Target, a pyridoxamine 5'-phosphate oxidase-related FMN-binding protein from Ruminococcus (possibly a single domain): MKQITEILKKVGVFYIATTDSNGDPHVRPFGAVAEIDGMTCICTSNQKKCFKEMMHHSRVEISGMCGEMEWIRLTADVVELDSDEVRAAFLEQCPQVRGLYSVGDGIFEVFELQDPECIKYSFNAPPENI

Starting design, an 89-residue minibinder: FKDSGLTKKELVSLMANLAGKSPKTVERIAKKYKLPLKLVVSIFGLFKMKGASDKEKEKVYSFLYDIRLDFDAEEQLTLAEGYLKKIQQ

The predicted pose of the binder on its target:
Amino acid sequence: MKQITEILKKVGVFYIATTDSNGDPHVRPFGAVAEIDGMTCICTSNQKKCFKEMMHHSRVEISGMCGEMEWIRLTADVVELDSDEVRAAFLEQCPQVRGLYSVGDGIFEVFELQDPECIKYSFNAPPENI
Amino acid sequence: FKDSGLTKKELVSLMANLAGKSPKTVERIAKKYKLPLKLVVSIFGLFKMKGASDKEKEKVYSFLYDIRLDFDAEEQLTLAEGYLKKIQQ
């Protein structure tokens, strides 16, 4: 899990694809990522469609550039961590989101990436499982 | 939760305090670039973390203004951080 957190931080802006209740795909940028108790974590608002999509269908795919000639494809189950201790730890690691979210605001949610499968691609080497 | 029981003035003051700026500064940037107050607070935090110059700040605000109708505040913060990192290289 530590390696997954590090590669997502290297990517910086990574795109998470979700599936709605009709089976249609949606994708948007994410950027805040933390490692809490060995878990790779992301966050969002429970008022967003992507939250509802992730709660309905947990398997997501993530992609993004991790170098000039390299990118990743990562699949995982997003699992909500409904704990104010986790929320607080996330804000300590990602202070830039503190304007948007706070512990106890009723909207801030943190998700763990469970069972990640990550492949790194490049133009000059075969794909590499991470 | 932040809107329950707080006036707009109290909310802006709280947000400005989190950003380490005056309430007038927070409101001015939010109004000028048509950005949510909470996003402006987070952007100020981002600038402090990354040591953004005045020129870099202006580029980020202009970028956020251009995309504001297509992305929510969390996505704007993500994209602002990515853009700032790129222009600082």
């Amino acid at each position: 899990m530590k390696q997954i957190t590090e590669i997502l931080k290297k990517v910086g802006v990574f795109y998470i694809a979700t599936t709605d209740s009709n089976g249609d795909p949606h994708v948007r940028p994410f950027g805040a990522v933390a490692e809490i108790d060995g878990m790779t974590c992301i966050c969002t608002s429970n008022q967003k469609k992507c939250f509802k999509e992730m709660m309905h269908h947990s398997r997501v795919e993530i992609s993004g550039m991790c170098g000039e000639m390299e990118w990743i494809r990562l699949t995982a189950d997003v699992v909500e961590l409904d704990s104010d201790e986790v929320r607080a730890a996330f804000l300590e690691q990602c202070p830039q989101v503190r304007g948007l979210y706070s512990v106890g605001d009723g909207i801030f949610e943190v998700f763990e990436l469970q069972d990640p499968e990550c492949i790194k691609y490049s133009f000059n080497a075969p794909p590499e499982n991470i | 939760f932040k809107d329950s029981g707080l006036t707009k003035k109290e909310l802006v003051s709280l947000m400005a305090n989190l950003a380490g700026k005056s309430p007038k500064t927070v409101e001015r940037i939010a109004k000028k670039y048509k950005l949510p107050l909470k996003l402006v607070v987070s952007i100020f935090g981002l600038f402090k973390m990354k040591g953004a110059s005045d020129k870099e700040k202006e580029k980020v605000y202009s970028f956020l203004y251009d995309i504001r109708l297509d992305f929510d505040a969390e996505e704007q913060l993500t994209l602002a951080e990515g853009y700032l990192k790129k222009i600082q290289q």

The site comprised a strand region around target Pro29 and Thr44, the nearby loop residue Lys48, and a helical segment spanning Pro95 to Leu100. Binder helix 5 lay across these elements, with Glu74 beside target Thr44, Lys48 and Tyr101, and Thr78 against Val13 and Pro29 to Gly31. Binder helix 3 met the helical segment through Lys38, Val41, Ser42 and Met49.

All structures and effects on binding were computed, and none was measured. Each variant was built on, and compared with, the best design at that point, termed the parent sequence. Substitutions always refer to the binder.

The predicted affinity conferred by Glu74Ala trailed that of the parent sequence. Glu74 had formed a salt bridge with target Lys48 and had both packed against and hydrogen-bonded to Thr44 and Tyr101. Alanine only grazed the target, and binder Asp72 lost its packing on Lys48. Removing the carboxylate probably left these polar target groups without a suitable partner.

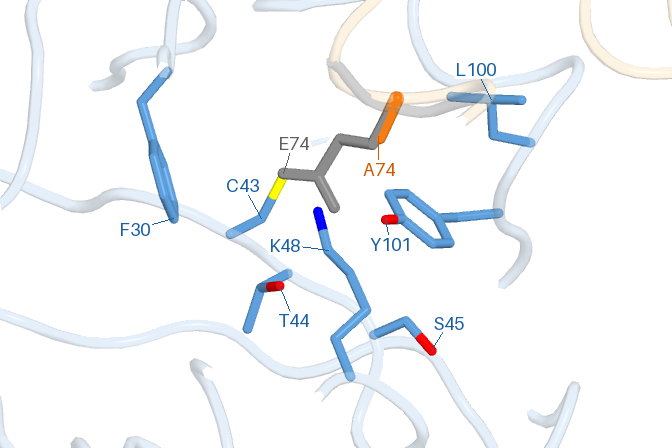
Glu74Ala near target Thr44, Lys48 and Tyr101, with the old side chain in gray, the new one in orange and target residues in blue. Each close-up shows one of several predicted models, with close polar atoms joined by dashes; only those that persist from model to model count as bonds in the text.

For variant Lys85Arg, computed affinity roughly matched that of the parent sequence. On helix 5, lysine had scarcely reached target Lys9 and Lys10, whereas arginine hydrogen-bonded to the backbone of both. The added bonds brought no evident advantage, and the variant was not adopted.

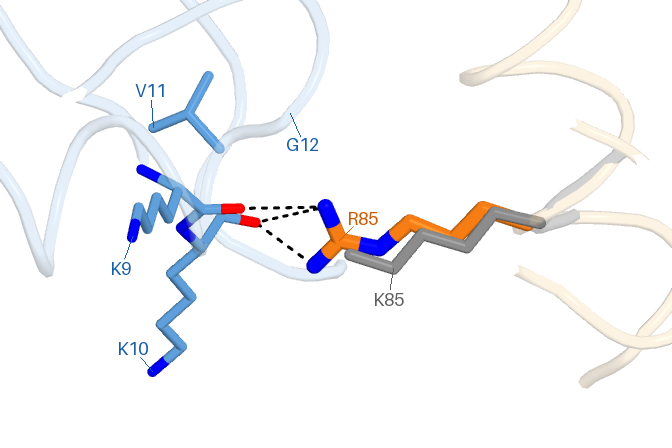
Lys85Arg beside target Lys9, Lys10, Val11 and Gly12.

Modelled affinity following Ser42Ile + Glu81His turned out much lower. Ser42 had hydrogen-bonded to the target backbone at Gln96, Gly99 and Leu100, while isoleucine merely packed on the last two. His81 likewise replaced a hydrogen bond to Gln96 with packing. Binder Lys38 and Val41 also lost their packing on the target helix, suggesting that the bulkier isoleucine held helix 3 away, although the two substitutions were not tested separately.

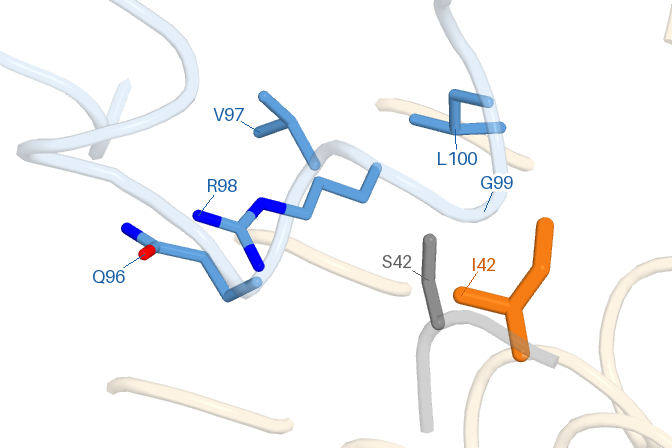
Ser42Ile alongside target Gln96, Gly99 and Leu100.

Grafting Lys38Arg + Lys85Arg onto the parent sequence improved its predicted grip on the target. Arg85 again bonded to the backbone of target Lys9 and Lys10. Arg38 only brushed Gly99 and Leu100, where lysine had packed on Leu100. Since Lys85Arg alone had been neutral, the gain appeared to require Arg38, by itself or in combination, but these contacts did not explain it. Both substitutions were carried forward.

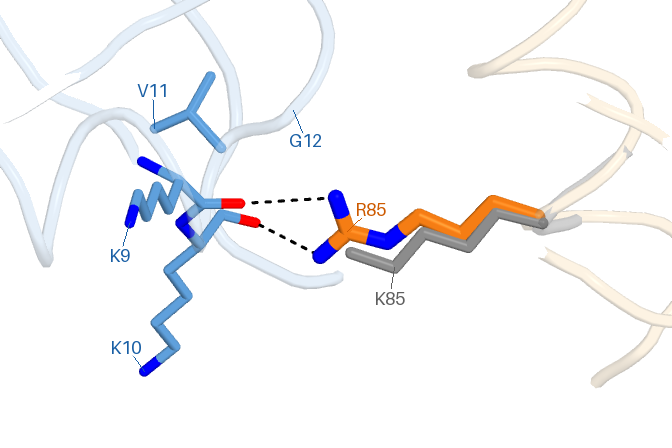
Lys85Arg, one of the paired substitutions, with target Lys9 and Lys10.

With Gly45Ile + Lys57Arg, the complex was expected to be more stable. Gly45 in helix 3 had made no persistent target contact, whereas isoleucine packed against target Pro95 and Gln96. Position 57, in helix 4, had no steady contact as either residue. Added nonpolar packing, perhaps helped by replacing a flexible glycine in a helix, offered a plausible explanation, though a contribution from Arg57 could not be excluded. Both entered the parent sequence.

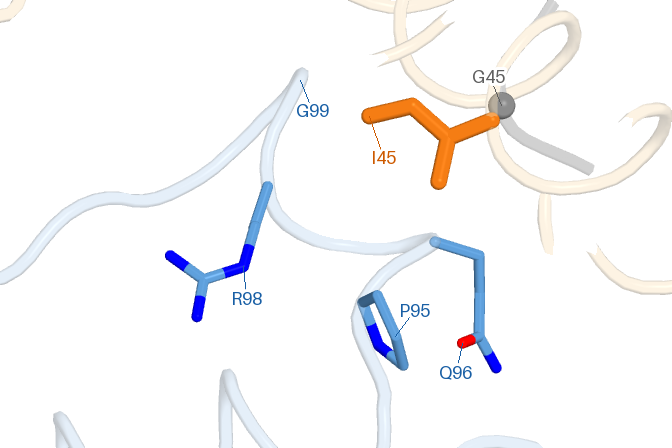
Gly45Ile facing target Pro95, Gln96, Arg98 and Gly99.

Applied to this binder, Lys2Ser + Asp3Gly was predicted to be about neutral for binding. In the N-terminal loop, Ser2 gave up the packing of lysine on target Gln47, and Gly3 made only glancing contact with Asp105 and Ile107. Elsewhere, binder Leu14 gained packing on target Arg98. These changes either mattered little or offset each other, and neither substitution was kept.

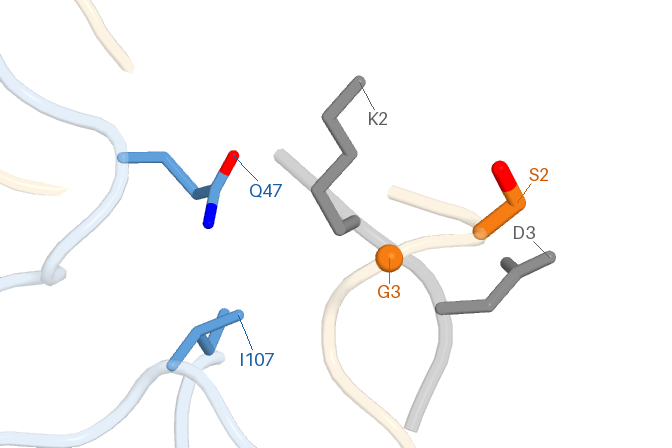
Lys2Ser and Asp3Gly with target Gln47 and Ile107.

The computed affinity conferred by Leu18Tyr exceeded that of the parent sequence. Leu18 in helix 1 had hardly reached target Arg98. Tyrosine both packed against it and hydrogen-bonded to it, and binder Leu14 also came to rest on that arginine. An aromatic ring tipped with a hydroxyl probably suited a side chain that offers both a broad surface and hydrogen-bond donors. Tyr18 was retained.

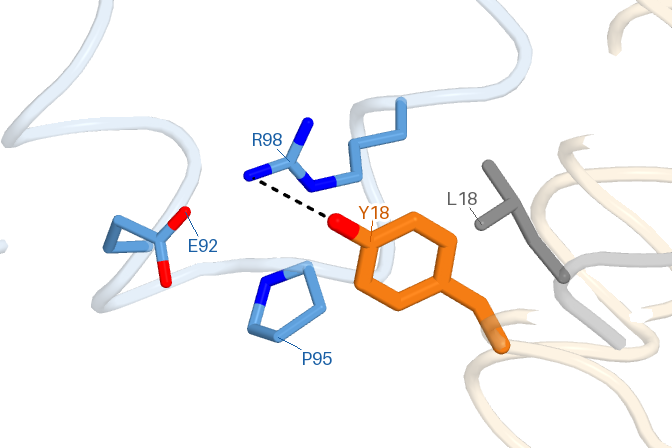
Leu18Tyr near target Glu92, Pro95 and Arg98.

In variant Tyr18Met + Arg38Asn, predicted affinity decreased sharply. Methionine lost both interactions with target Arg98. Arg38, which in the current parent sequence hydrogen-bonded to the backbone of target Gly99, gave way to an asparagine with no lasting contact. Two attachments to the target helix thus disappeared together, and their individual costs could not be separated.

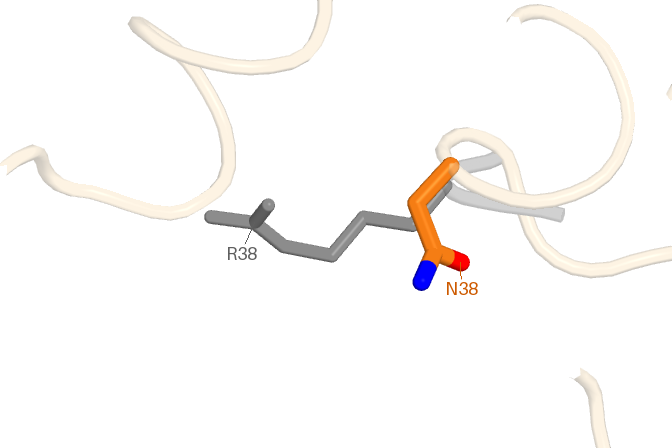
Arg38Asn, with the old binder laid onto the new pose and no target residue close enough to be drawn.

Modelled affinity after Asp3Thr + Glu75Trp proved far lower. Thr3 made only a marginal contact with target Asp105, and Trp75 packed on Arg28 and Pro29 as glutamate had. However, binder Thr78 lost its packing and backbone hydrogen bond at target Gly31. The large indole may have shifted helix 5 on the strand, although this pair did not isolate its effect.

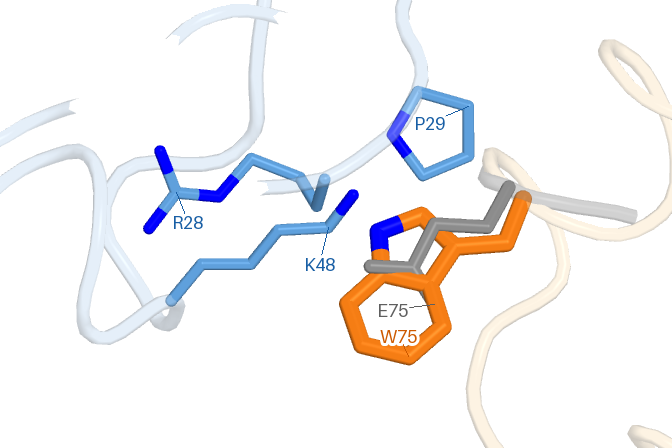
Glu75Trp beside target Arg28, Pro29 and Lys48.

Introducing Asp3Gly + Glu74Val greatly loosened the binder's predicted grip. Position 3 had no steady contact before or after. Val74 packed on target Leu100 and Tyr101 but could form neither the hydrogen bonds nor the salt bridge of glutamate. Binder Glu75 acquired a salt bridge to Lys48, evidently without making up the deficit. As with alanine, the result suggested that position 74 needed its carboxylate.

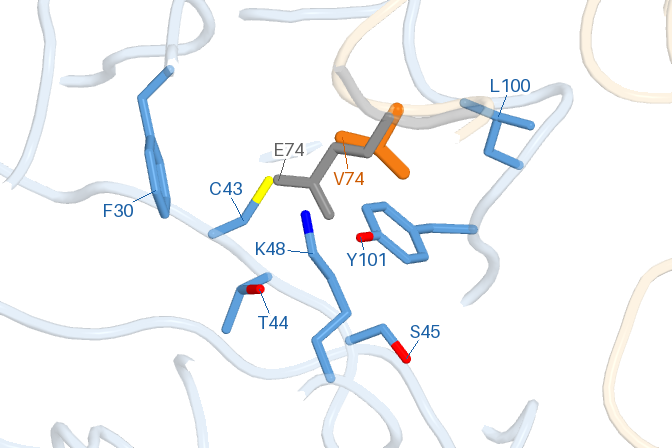
Glu74Val among target Thr44, Lys48, Leu100 and Tyr101.

Once the binder acquired Glu74Tyr + Arg85Tyr, the complex was expected to be less stable. Tyr74 found new partners, packing on target Phe30, Cys43 and Leu100 and bonding to the backbone of Gly31 and Ala32. It nevertheless gave up the glutamate's links to Thr44, Lys48 and Tyr101, while Tyr85 lost the bonds to Lys9 and Lys10. The new contacts apparently did not repay the combined losses.

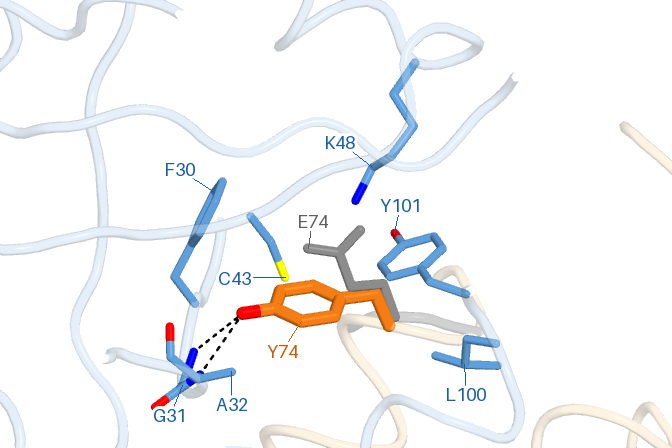
Glu74Tyr with target Phe30, Gly31, Ala32, Cys43 and Leu100.

Glu75Ile + Leu77Met was predicted to be strongly detrimental to binding. Ile75 kept contact with target Pro29 but not Arg28, and Met77 kept Gln96 and Leu100 but not Val97. Binder Thr78 again lost its hold on Gly31, and Asp72 its packing on Lys48. Both variants altering position 75 had therefore disturbed Thr78, hinting that the seating of helix 5 was sensitive to side-chain shape here, though each carried a second substitution.

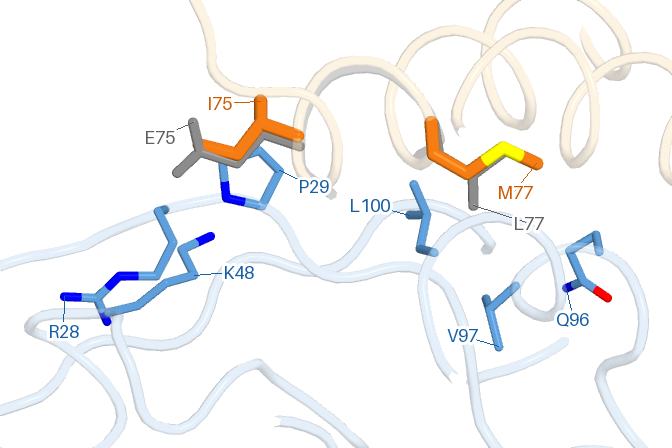
Glu75Ile and Leu77Met near target Arg28, Pro29, Gln96, Val97 and Leu100.

The predicted affinity conferred by Ala19Gly + Ile45Ser fell far short of that of the parent sequence. Position 19 had no steady target contact in either form. Ser45 exchanged packing on target Pro95 and Gln96 for a hydrogen bond to the Pro95 backbone. Target Arg98 also lost its packing with binder Leu14 and its hydrogen bond with Tyr18. Reduced bulk at position 45, a more flexible helix 1, or both could have been responsible.

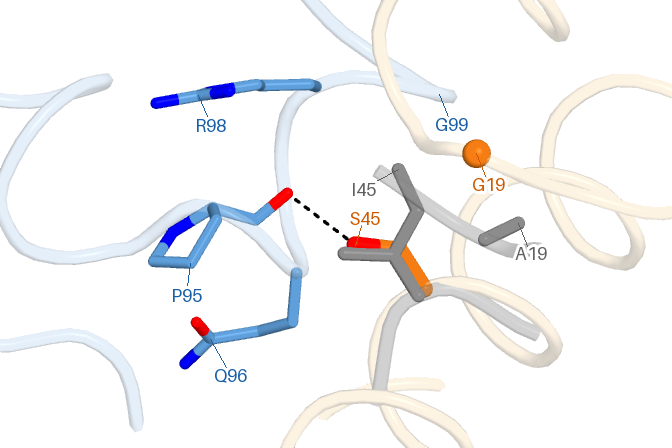
Ala19Gly and Ile45Ser with target Pro95, Gln96 and Arg98.

For variant Leu39Phe + Glu74Lys, computed affinity dropped steeply. The binder could not be placed reliably on the target, so no new contacts could be assigned. Leu39 had only skimmed target Leu100, whereas Glu74 had paired with Lys48. Repulsion between two lysines was a reasonable inference, but the larger Phe39 may also have interfered.

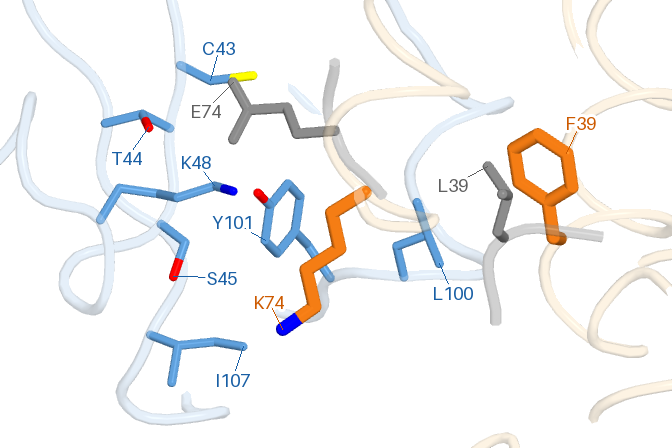
Leu39Phe and Glu74Lys with target Thr44, Lys48, Leu100 and Tyr101.

Modelled affinity following Thr78Ile + Leu79Ile came out much lower. Ile78 still packed on target Val13, Pro29, Phe30 and Gly31, and Ile79 still met Pro29. The clearest loss was the hydrogen bond from Thr78 to the Gly31 backbone. Isoleucine shares the branching of threonine but lacks its hydroxyl, so that bond probably mattered, although the share due to Ile79 remained unknown.

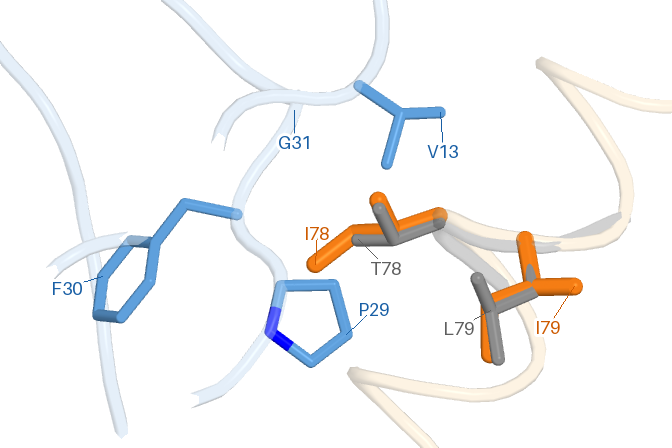
Thr78Ile and Leu79Ile against target Val13, Pro29, Phe30 and Gly31.

Placing Arg38Tyr in the parent sequence severely weakened its predicted hold on the target. Arginine had hydrogen-bonded to the backbone of target Gly99, while the tyrosine variant yielded no dependable binding geometry. A long, flexible hydrogen-bond donor may have fitted the end of the target helix better than a rigid ring, but there were no reliable contacts to confirm this.

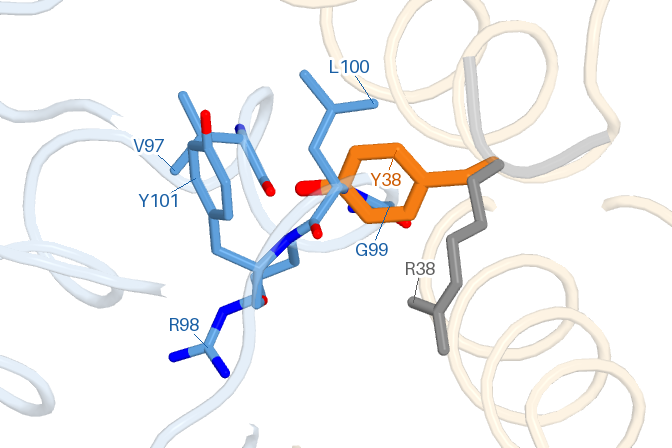
Arg38Tyr, with the variant laid onto the earlier design's pose, near target Arg98, Gly99 and Leu100.

With Ile45Ser alone, the complex was expected to be far less stable. Serine again bonded to the backbone of target Pro95 in place of packing on Pro95 and Gln96, and binder Leu14 again lost its packing on Arg98. This substitution was therefore sufficient for a large loss without Ala19Gly. Nonpolar bulk appeared to be worth more here than an extra hydrogen bond.

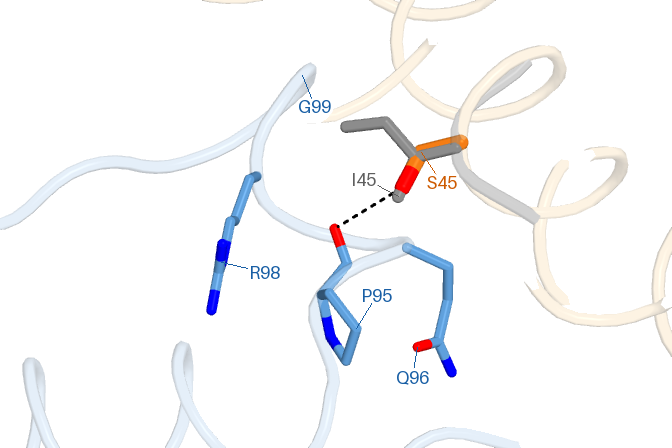
Ile45Ser facing target Pro95, Gln96, Arg98 and Gly99.

Applied to the parent sequence, Ile45Ala + Arg85Val was predicted to be highly unfavorable for binding. Alanine only grazed target Pro95 and Gln96, and valine lost the backbone bonds to Lys9 and Lys10. The result agreed with a need for a large side chain at position 45, though Val85 may have added to the cost.

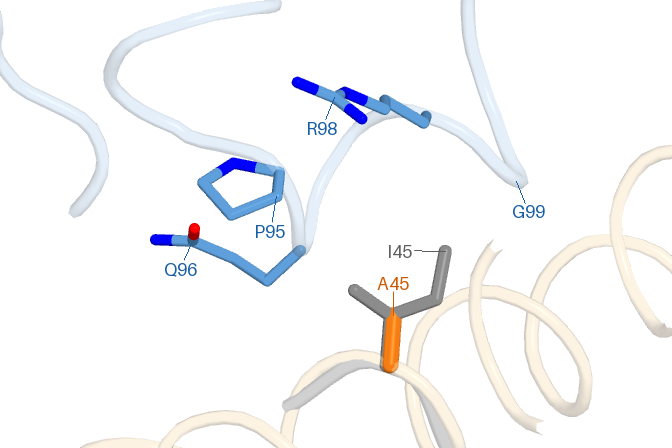
Ile45Ala beside target Pro95 and Gln96.

The computed affinity conferred by Tyr18Glu + Ser42Thr lagged far behind that of the parent sequence. Glu18 formed a salt bridge with target Arg98 but lacked the packing of the ring. Thr42 kept backbone hydrogen bonds to Gln96 and Gly99, lost the one to Leu100, and packed on Gly99 and Leu100, while binder Val41 lost its packing on Gly99. An exposed charge pair may have been a poor replacement for tyrosine, or the added methyl may have crowded a close fit.

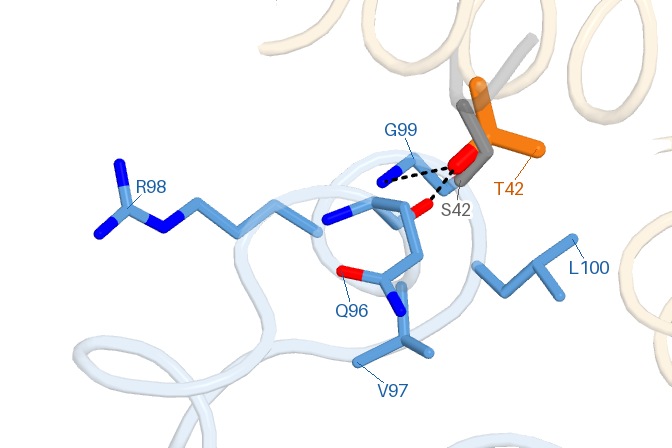
Ser42Thr alongside target Gln96, Gly99 and Leu100.

The best design overall carried Leu18Tyr + Lys38Arg + Gly45Ile + Lys57Arg + Lys85Arg. It was predicted to bind far better than the starting design, and its interface was modelled with confidence.

Final sequence: FKDSGLTKKELVSLMANYAGKSPKTVERIAKKYKLPLRLVVSIFILFKMKGASDKEREKVYSFLYDIRLDFDAEEQLTLAEGYLRKIQQ

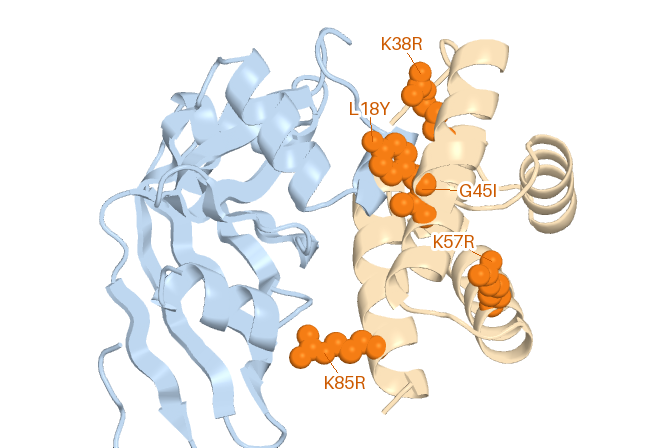
The whole final complex, with the target in pale blue, the binder in pale orange and side chains that differ from the start as orange spheres.

Taken together, the predictions favored a binder that joined polar anchors on helix 5 with close packing along the target helix. On helix 5, they favored glutamate at position 74 for target Thr44, Lys48 and Tyr101. Paired variants also supported keeping Thr78 for the Gly31 backbone, together with the surrounding Glu75, Leu77, Leu79 and Glu81. Along the target helix, they favored a bulky nonpolar residue, isoleucine, at binder position 45 for Pro95 and Gln96, tyrosine at 18 for Arg98, and arginine at 38 near the Gly99 backbone. A small hydroxyl side chain, serine, was preferred at 42, on evidence from pairs only. Binder Arg85 reached the backbone of target Lys9 and Lys10 but gave no gain alone, and Arg57 had no demonstrated role.

The predictions argued against removing or reversing the charge at position 74, shrinking position 45, or placing tyrosine at 38, and less directly against enlarging position 42 or removing the hydroxyl at 78. A new hydrogen bond or salt bridge was not in itself a sign of better predicted binding, particularly when it came at the expense of existing packing.